# Antibody Fv designs against a polymerase beta nucleotidyltransferase domain-containing protein

The starting design is an antibody Fv that sits across helices and loops of a polymerase beta nucleotidyltransferase domain-containing protein. All structures and binding outcomes here are computed, with no experiment behind them.

Target sequence: MEMIKNREFDEILSDFAKNENAKIFIFGSRARGDNYPASDIDIGILFEPGSADARFKISLIKEKFENSNIPQKVDVVNLNEVSENFKSEIMRDAVPWKG

Starting design: VH: EVQLQQSGPELVKPGASVKMSCKASGYIFTDANMHWVKQKPGQGLEWIGYIIPYSGDTKYNEKFKGKATLTSDKSSSTAYMELSSLTSEDSAVYYCARGKRMGYWGQGTLVTVSA VL: DIVMTQSPATLSVTPGDRVSLSCRASQSIGNNLHWYRQKSHESPRLLIKYASELVSGIPSRFSGSGSGSDFTLSINSVEPEDVGVYYCQNHNSYSTTFGSGTKLEIK

Backbone model:
Amino acid sequence: MEMIKNREFDEILSDFAKNENAKIFIFGSRARGDNYPASDIDIGILFEPGSADARFKISLIKEKFENSNIPQKVDVVNLNEVSENFKSEIMRDAVPWKG
Amino acid sequence: EVQLQQSGPELVKPGASVKMSCKASGYIFTDANMHWVKQKPGQGLEWIGYIIPYSGDTKYNEKFKGKATLTSDKSSSTAYMELSSLTSEDSAVYYCARGKRMGYWGQGTLVTVSA
Amino acid sequence: DIVMTQSPATLSVTPGDRVSLSCRASQSIGNNLHWYRQKSHESPRLLIKYASELVSGIPSRFSGSGSGSDFTLSINSVEPEDVGVYYCQNHNSYSTTFGSGTKLEIK
């Protein structure tokens, strides 16, 4: 996987990881290593059981990415809400984000 | 509601400096980066740079290095831009805009440089 | 340096017309192209992000298409309130560039 070198990207995810009981994954072309520099960044979030307001929390982190200077579009997916087939496809190539 | 309120118009002499403000409300000031944009009368938009209020880090369009200085004050949720060594080429409306896709803009600050 | 070229410079139309505004980047920028409208004496307003995503609150008569280096903003039935200057914008790495603008007028 090509590392995403962006201080704001790491800060946003670190702040999220500190405040939420959730696992964060990179998936898609960047996880497979077949991405281009301009490719979207695909993030999967797996919330622990009993987590509240997941949709609101996803909306907030999307807004933080939009208000940053990260050039790429950042897509954030709630892994608790996708179909089991889609989750299996994502997790096949997904790489844990260290946090 | 997100709002960016800019300081009022400035009439200044060549060679002077001017400092304008952009007061943010309706969101957490350090959660969004602030961009500045120049527009000369009847002309297009020209990006000046941005500031990251969380860290104070800045980036400038090379054309504006040495001309513009961006700062911010977390306690007042206010971003500032100072323009130095003013000439008639600096006469313009200056906007602050939140985030890289500039979804929220201030109303603009008119700067007129006149002898 | 990326140059954003918009055409036409001025477009005069009748209300109800379908119009298309062109933006061309000097090199490929993927989908990192955003569209703004600036009405007279107002701040610019974001209409479309990432080439084709309509911003919340913007009328559905606006749409965007394209990727790479050629982009189009379309208005399927122009209304008098659509008068203004339309700008495309790219932000890539730490560089932000606006196009020269297309002025939309009502005949």

Binder residues carry H: (heavy) or L: (light), numbered sequentially along each chain; unprefixed residues are the target's. The heavy chain meets helical R7, E8, E63, E66 and N67, and H:K100 lies along the loop from S68 to Q72. The light chain reaches E66 and K73. Each design is built on and compared with the best so far, called the parent sequence.

Design 1. The L:S93R variant is predicted to bind far worse. In CDR-L3, the small serine only grazes N69 and P71. Arginine adds length and charge, but with no reliable pose, the cause of the drop is unclear.

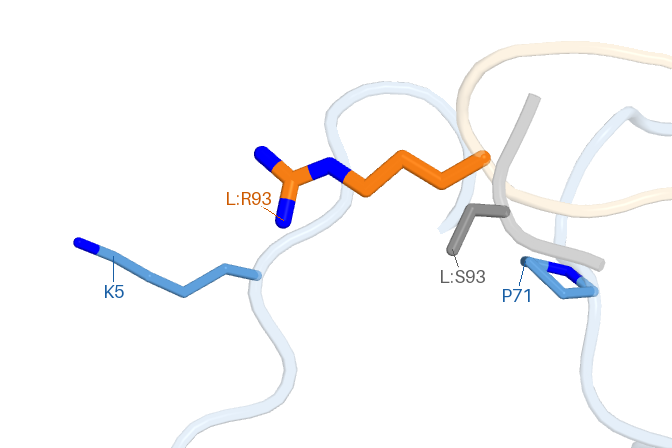
L:S93R near target K5 and P71, with the old side chain gray, the new one orange and target residues blue. Here and below, any dashes link polar atoms that lie close in one sampled model; the description keeps to bonds found in a majority of the models.

Design 2. With L:Y50W in place, the binder is expected to fall far short of the parent. This CDR-L2 tyrosine rests against K73. Tryptophan stays aromatic but may be too bulky here, and its placement is uncertain.

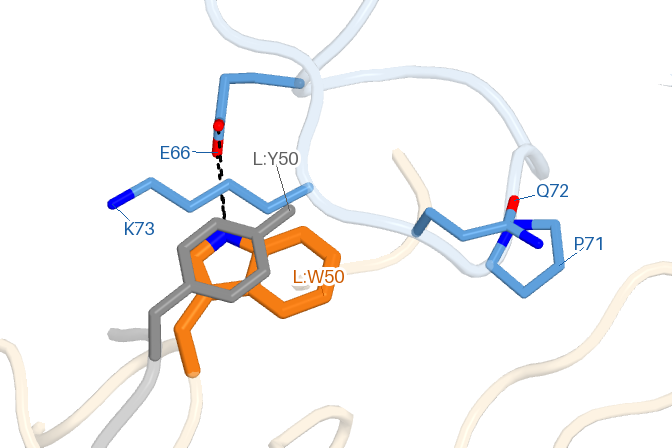
L:Y50W with target E66, P71, Q72 and K73.

Design 3. What L:Y50Q does to predicted binding is weaken it sharply. No dependable pose emerges. Glutamine is polar and flexible, and probably cannot replace the flat surface that tyrosine offers K73.

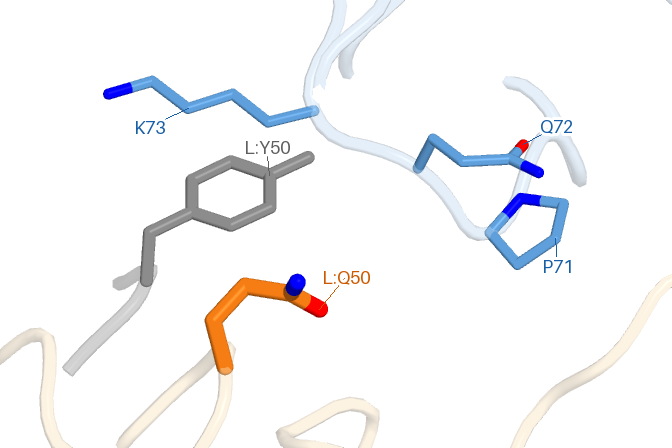
L:Y50Q with target P71, Q72 and K73.

Design 4. The variant with H:H35L and H:R101H is predicted to bind worse. Leucine cannot make the CDR-H1 histidine's hydrogen bond to N69, and a shorter, mostly neutral histidine is unlikely to keep the CDR-H3 arginine's salt bridge to E66. The pose is uncertain, and neither substitution can be singled out.

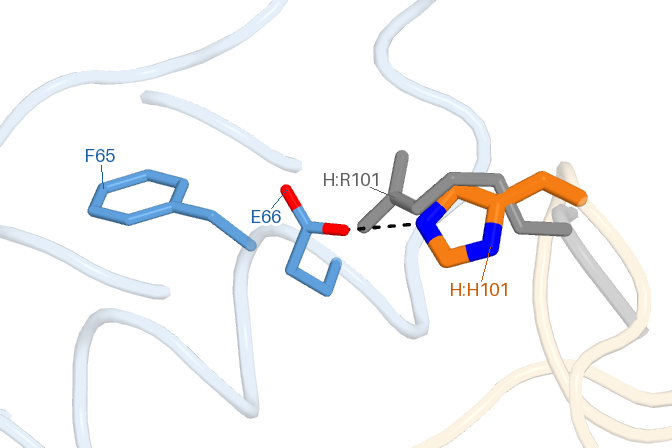
H:R101H with target F65 and E66.

Design 5. With H:D31S and L:N31S in place, the model puts the binder far below the parent. H:D31 in CDR-H1 skims K64 and N67, while L:N31 in CDR-L1 skims D40 and K73. Such faint contacts do not explain the loss, and the variant has no trustworthy pose.

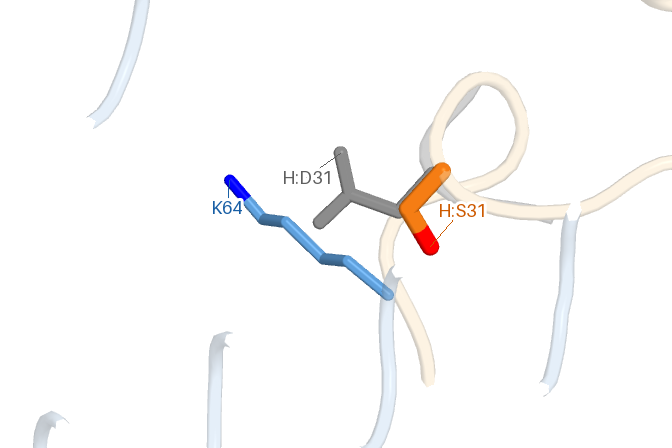
H:D31S near target K64, with the variant laid onto the earlier design's pose.

Design 6. H:I52L greatly weakens predicted binding. The CDR-H2 isoleucine packs against E8, while the leucine variant cannot be placed reliably. The two residues are isomers, so branching may matter more here than hydrophobicity.

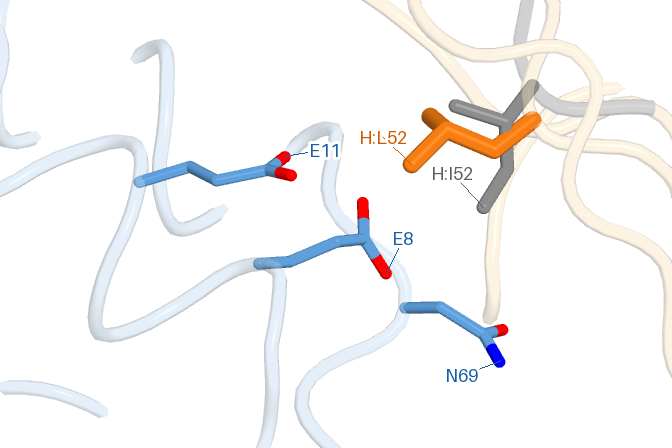
H:I52L with target E8, E11 and N69.

Design 7. The H:R98Y variant is predicted to bind much worse. This CDR-H3 arginine forms a salt bridge with E63 and a hydrogen bond with N67. Tyrosine lacks the charged guanidinium group, a plausible reason, though the new pose is unresolved.

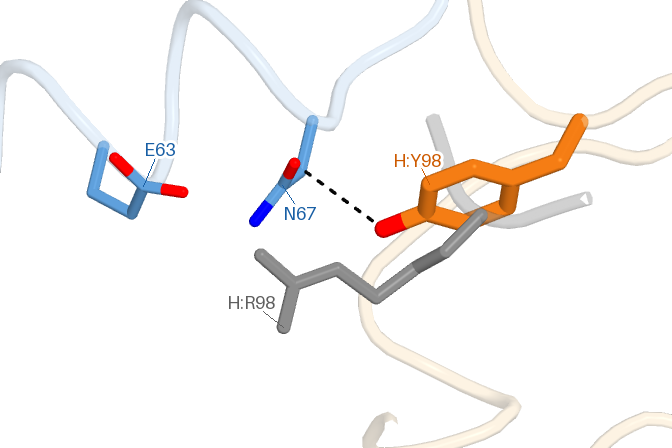
H:R98Y with target E63 and N67.

Design 8. With H:R101V and L:S93R in place, the binder is predicted to outbind the parent. Valine gives up the arginine's salt bridge and backbone hydrogen bond to E66, barely reaching it, while L:R93 now packs against P71. L:K49 gains packing on E66 and L:H91 on P71, but the hydrogen bonds from H:H35 to N69 and H:R98 to N67 disappear. Since L:S93R alone fares badly, the smaller valine may permit a shift that accommodates it; H:R101V is not tested alone. Both substitutions enter the parent sequence.

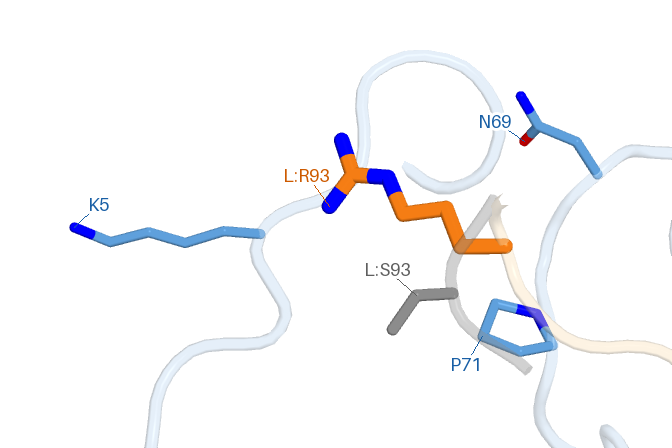
L:S93R with target K5, N69 and P71.

Design 9. H:N33S sharply reduces predicted binding. This CDR-H1 asparagine packs against S68 and makes a backbone-to-backbone hydrogen bond with N67. Serine could keep that bond, so side-chain fit may be the issue, although no firm pose confirms it.

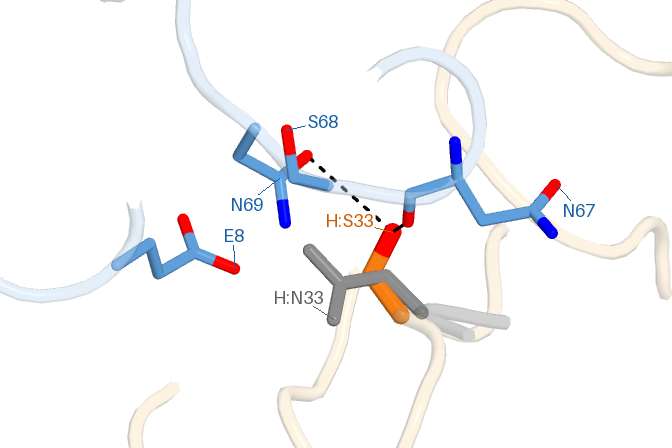
H:N33S with target E8, N67, S68 and N69.

Design 10. The variant with H:N33Y and H:Y50S is expected to bind far worse. It adds a ring where H:N33 meets N67 and S68, and removes the CDR-H2 ring lying against N69. Either could spoil the fit, and the uncertain pose cannot separate them.

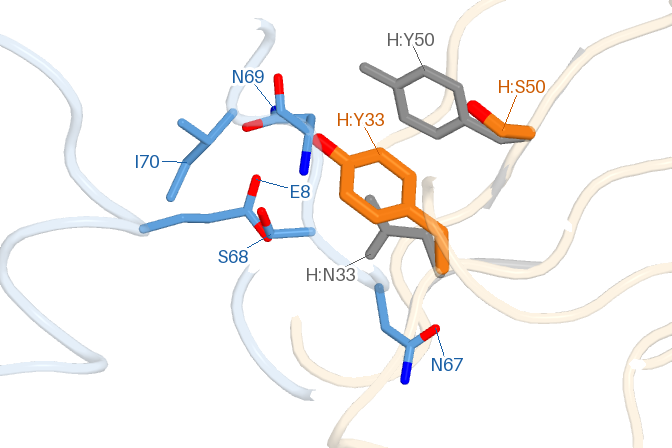
H:N33Y and H:Y50S near target E8 and N67 to I70, with the variant laid onto the earlier design's pose.

Design 11. With L:G30H in place, the binder is predicted to roughly match the parent. The CDR-L1 glycine hardly reaches A38, whereas histidine packs against it and hydrogen-bonds to D40. H:K100 gains backbone hydrogen bonds to E66 and S68, but H:D57 loses its salt bridge to R7. These changes may cancel, and the substitution is not kept.

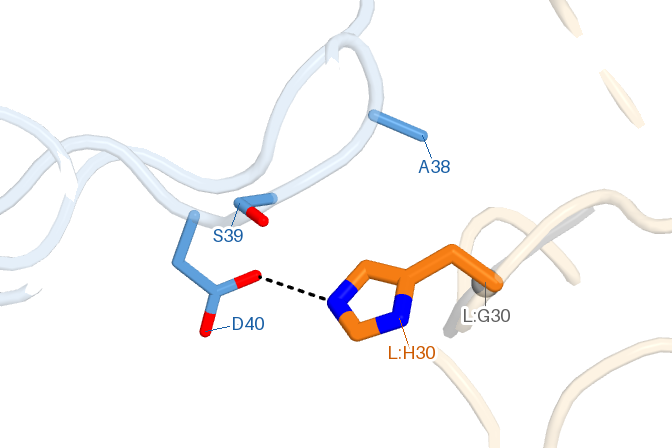
L:G30H with target A38, S39 and D40.

Design 12. What L:Y50L does to modelled binding is weaken it severely. In the current parent, the tyrosine lies against both E66 and K73; leucine yields no credible pose. Together with designs 2 and 3, this suggests the site needs tyrosine's particular shape, and perhaps its hydroxyl.

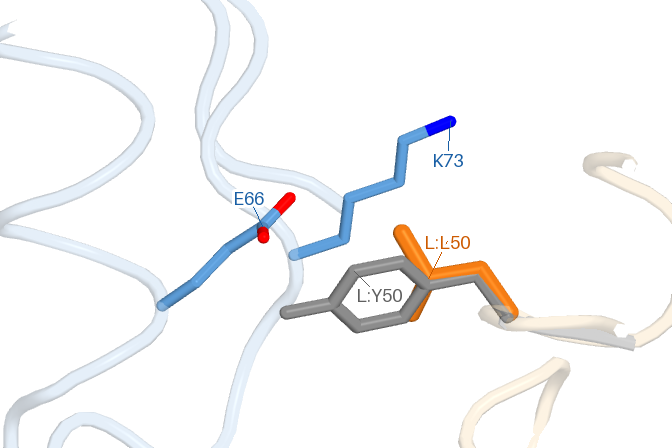
L:Y50L near target E66 and K73, with the variant laid onto the earlier design's pose.

Design 13. The H:R98K variant is predicted to bind far worse. Lysine retains the charge that pairs with E63, yet gives no reliable pose. As tyrosine also fares badly, arginine's reach and planar, charged tip probably both matter.

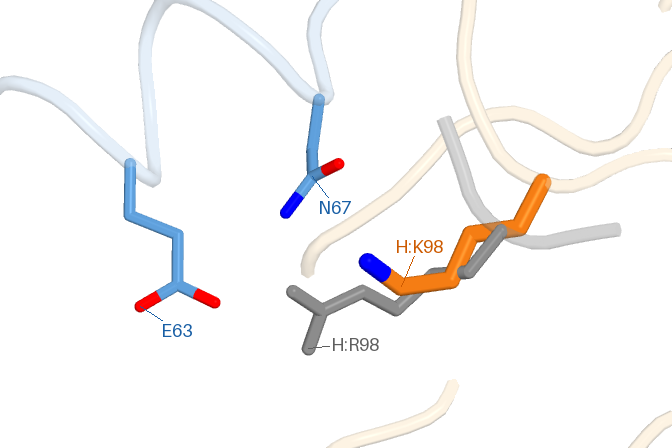
H:R98K with target E63 and N67.

Design 14. With H:D31N in place, the binder is expected to underperform the parent. Asparagine packs against K64, which aspartate only brushes, and H:K100 gains the same bonds as in design 11. Losing a negative charge beside K64 may outweigh this, which would also fit design 5.

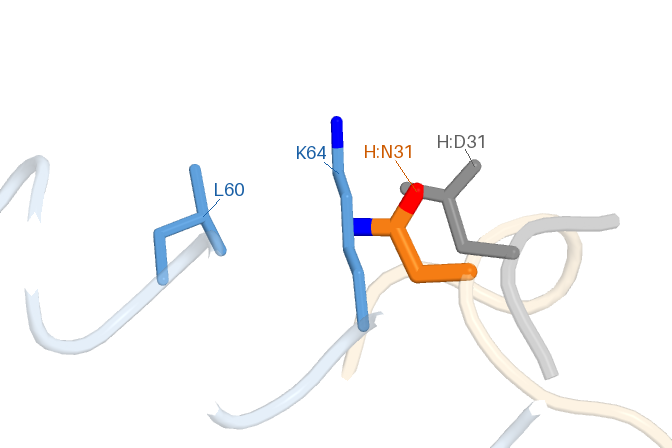
H:D31N with target L60 and K64.

Design 15. L:N32I greatly strengthens predicted binding. The CDR-L1 asparagine hydrogen-bonds to the P71 backbone, whereas isoleucine packs among A38, P71 and Q72. A nonpolar side chain likely suits this alanine and proline surface better. H:D31 now packs against K64, and H:R98 loses its E63 salt bridge in this model. H:K100 again bonds to E66 and S68, which designs 11 and 14 suggest is insufficient by itself. The substitution joins the parent sequence.

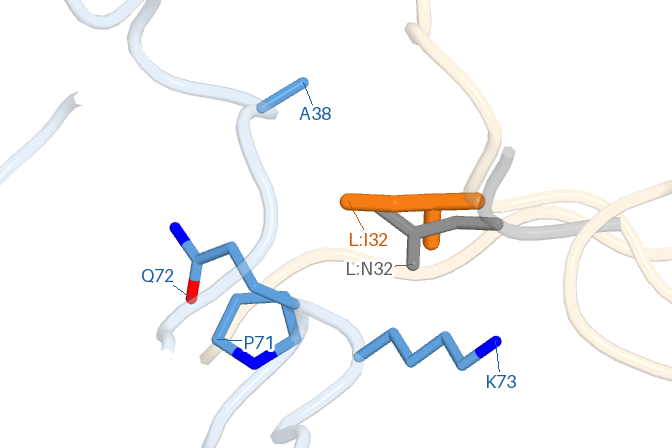
L:N32I with target A38, P71, Q72 and K73.

Design 16. The H:Y54R variant is predicted to bind better. The CDR-H2 tyrosine just skirts E11, while arginine reaches D15 and forms a salt bridge. A long, positive side chain appears to suit this acidic helix face, and the substitution is kept.

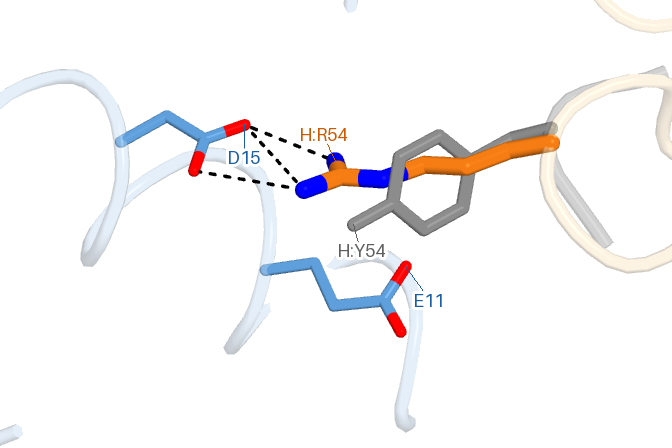
H:Y54R with target E11 and D15.

Design 16 is the best overall, carrying H:Y54R, H:R101V, L:N32I and L:S93R. It is predicted to bind far better than the start, with a confidently modelled interface in which the salt bridge from H:R98 to E63 is present again.

Final design: VH: EVQLQQSGPELVKPGASVKMSCKASGYIFTDANMHWVKQKPGQGLEWIGYIIPRSGDTKYNEKFKGKATLTSDKSSSTAYMELSSLTSEDSAVYYCARGKVMGYWGQGTLVTVSA VL: DIVMTQSPATLSVTPGDRVSLSCRASQSIGNILHWYRQKSHESPRLLIKYASELVSGIPSRFSGSGSGSDFTLSINSVEPEDVGVYYCQNHNRYSTTFGSGTKLEIK

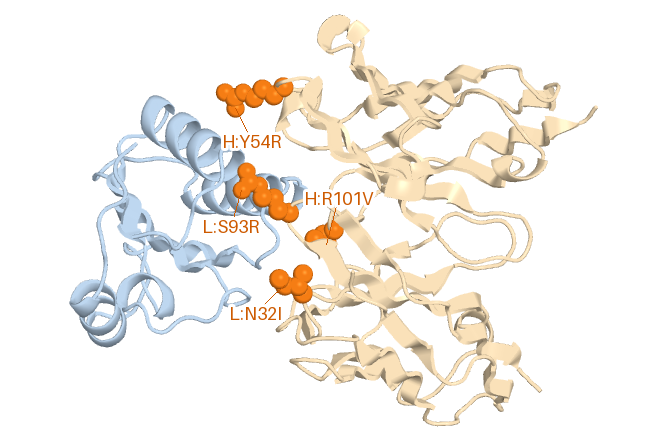
The whole final complex, with the target pale blue, the binder pale orange and side chains that differ from the start as orange spheres.

## What this target wants

The predictions favor close packing around the target loop from S68 to K73. Nonpolar L:I32 fits against A38 and P71, L:H91 and L:R93 also cover P71, and tyrosines sit at H:50 against N69 and L:50 against E66 and K73. H:K100 hydrogen-bonds to the backbone along the neighboring stretch from F65 to I70. Arginine at L:93 is favored only in combination with valine at H:101.

Around this center, the models favor complementary charges: arginine at H:54 for D15 and at H:98 for E63, L:K49 for E66, H:D31 for K64 and L:E53 for K73. Near E8, they prefer asparagine at H:33 and isoleucine at H:52.

The predictions argue against replacing L:Y50, neutralizing H:D31, or assuming that conservative substitutions such as H:I52L and H:R98K are safe. Extra contacts alone, as with L:G30H, need not improve predicted binding.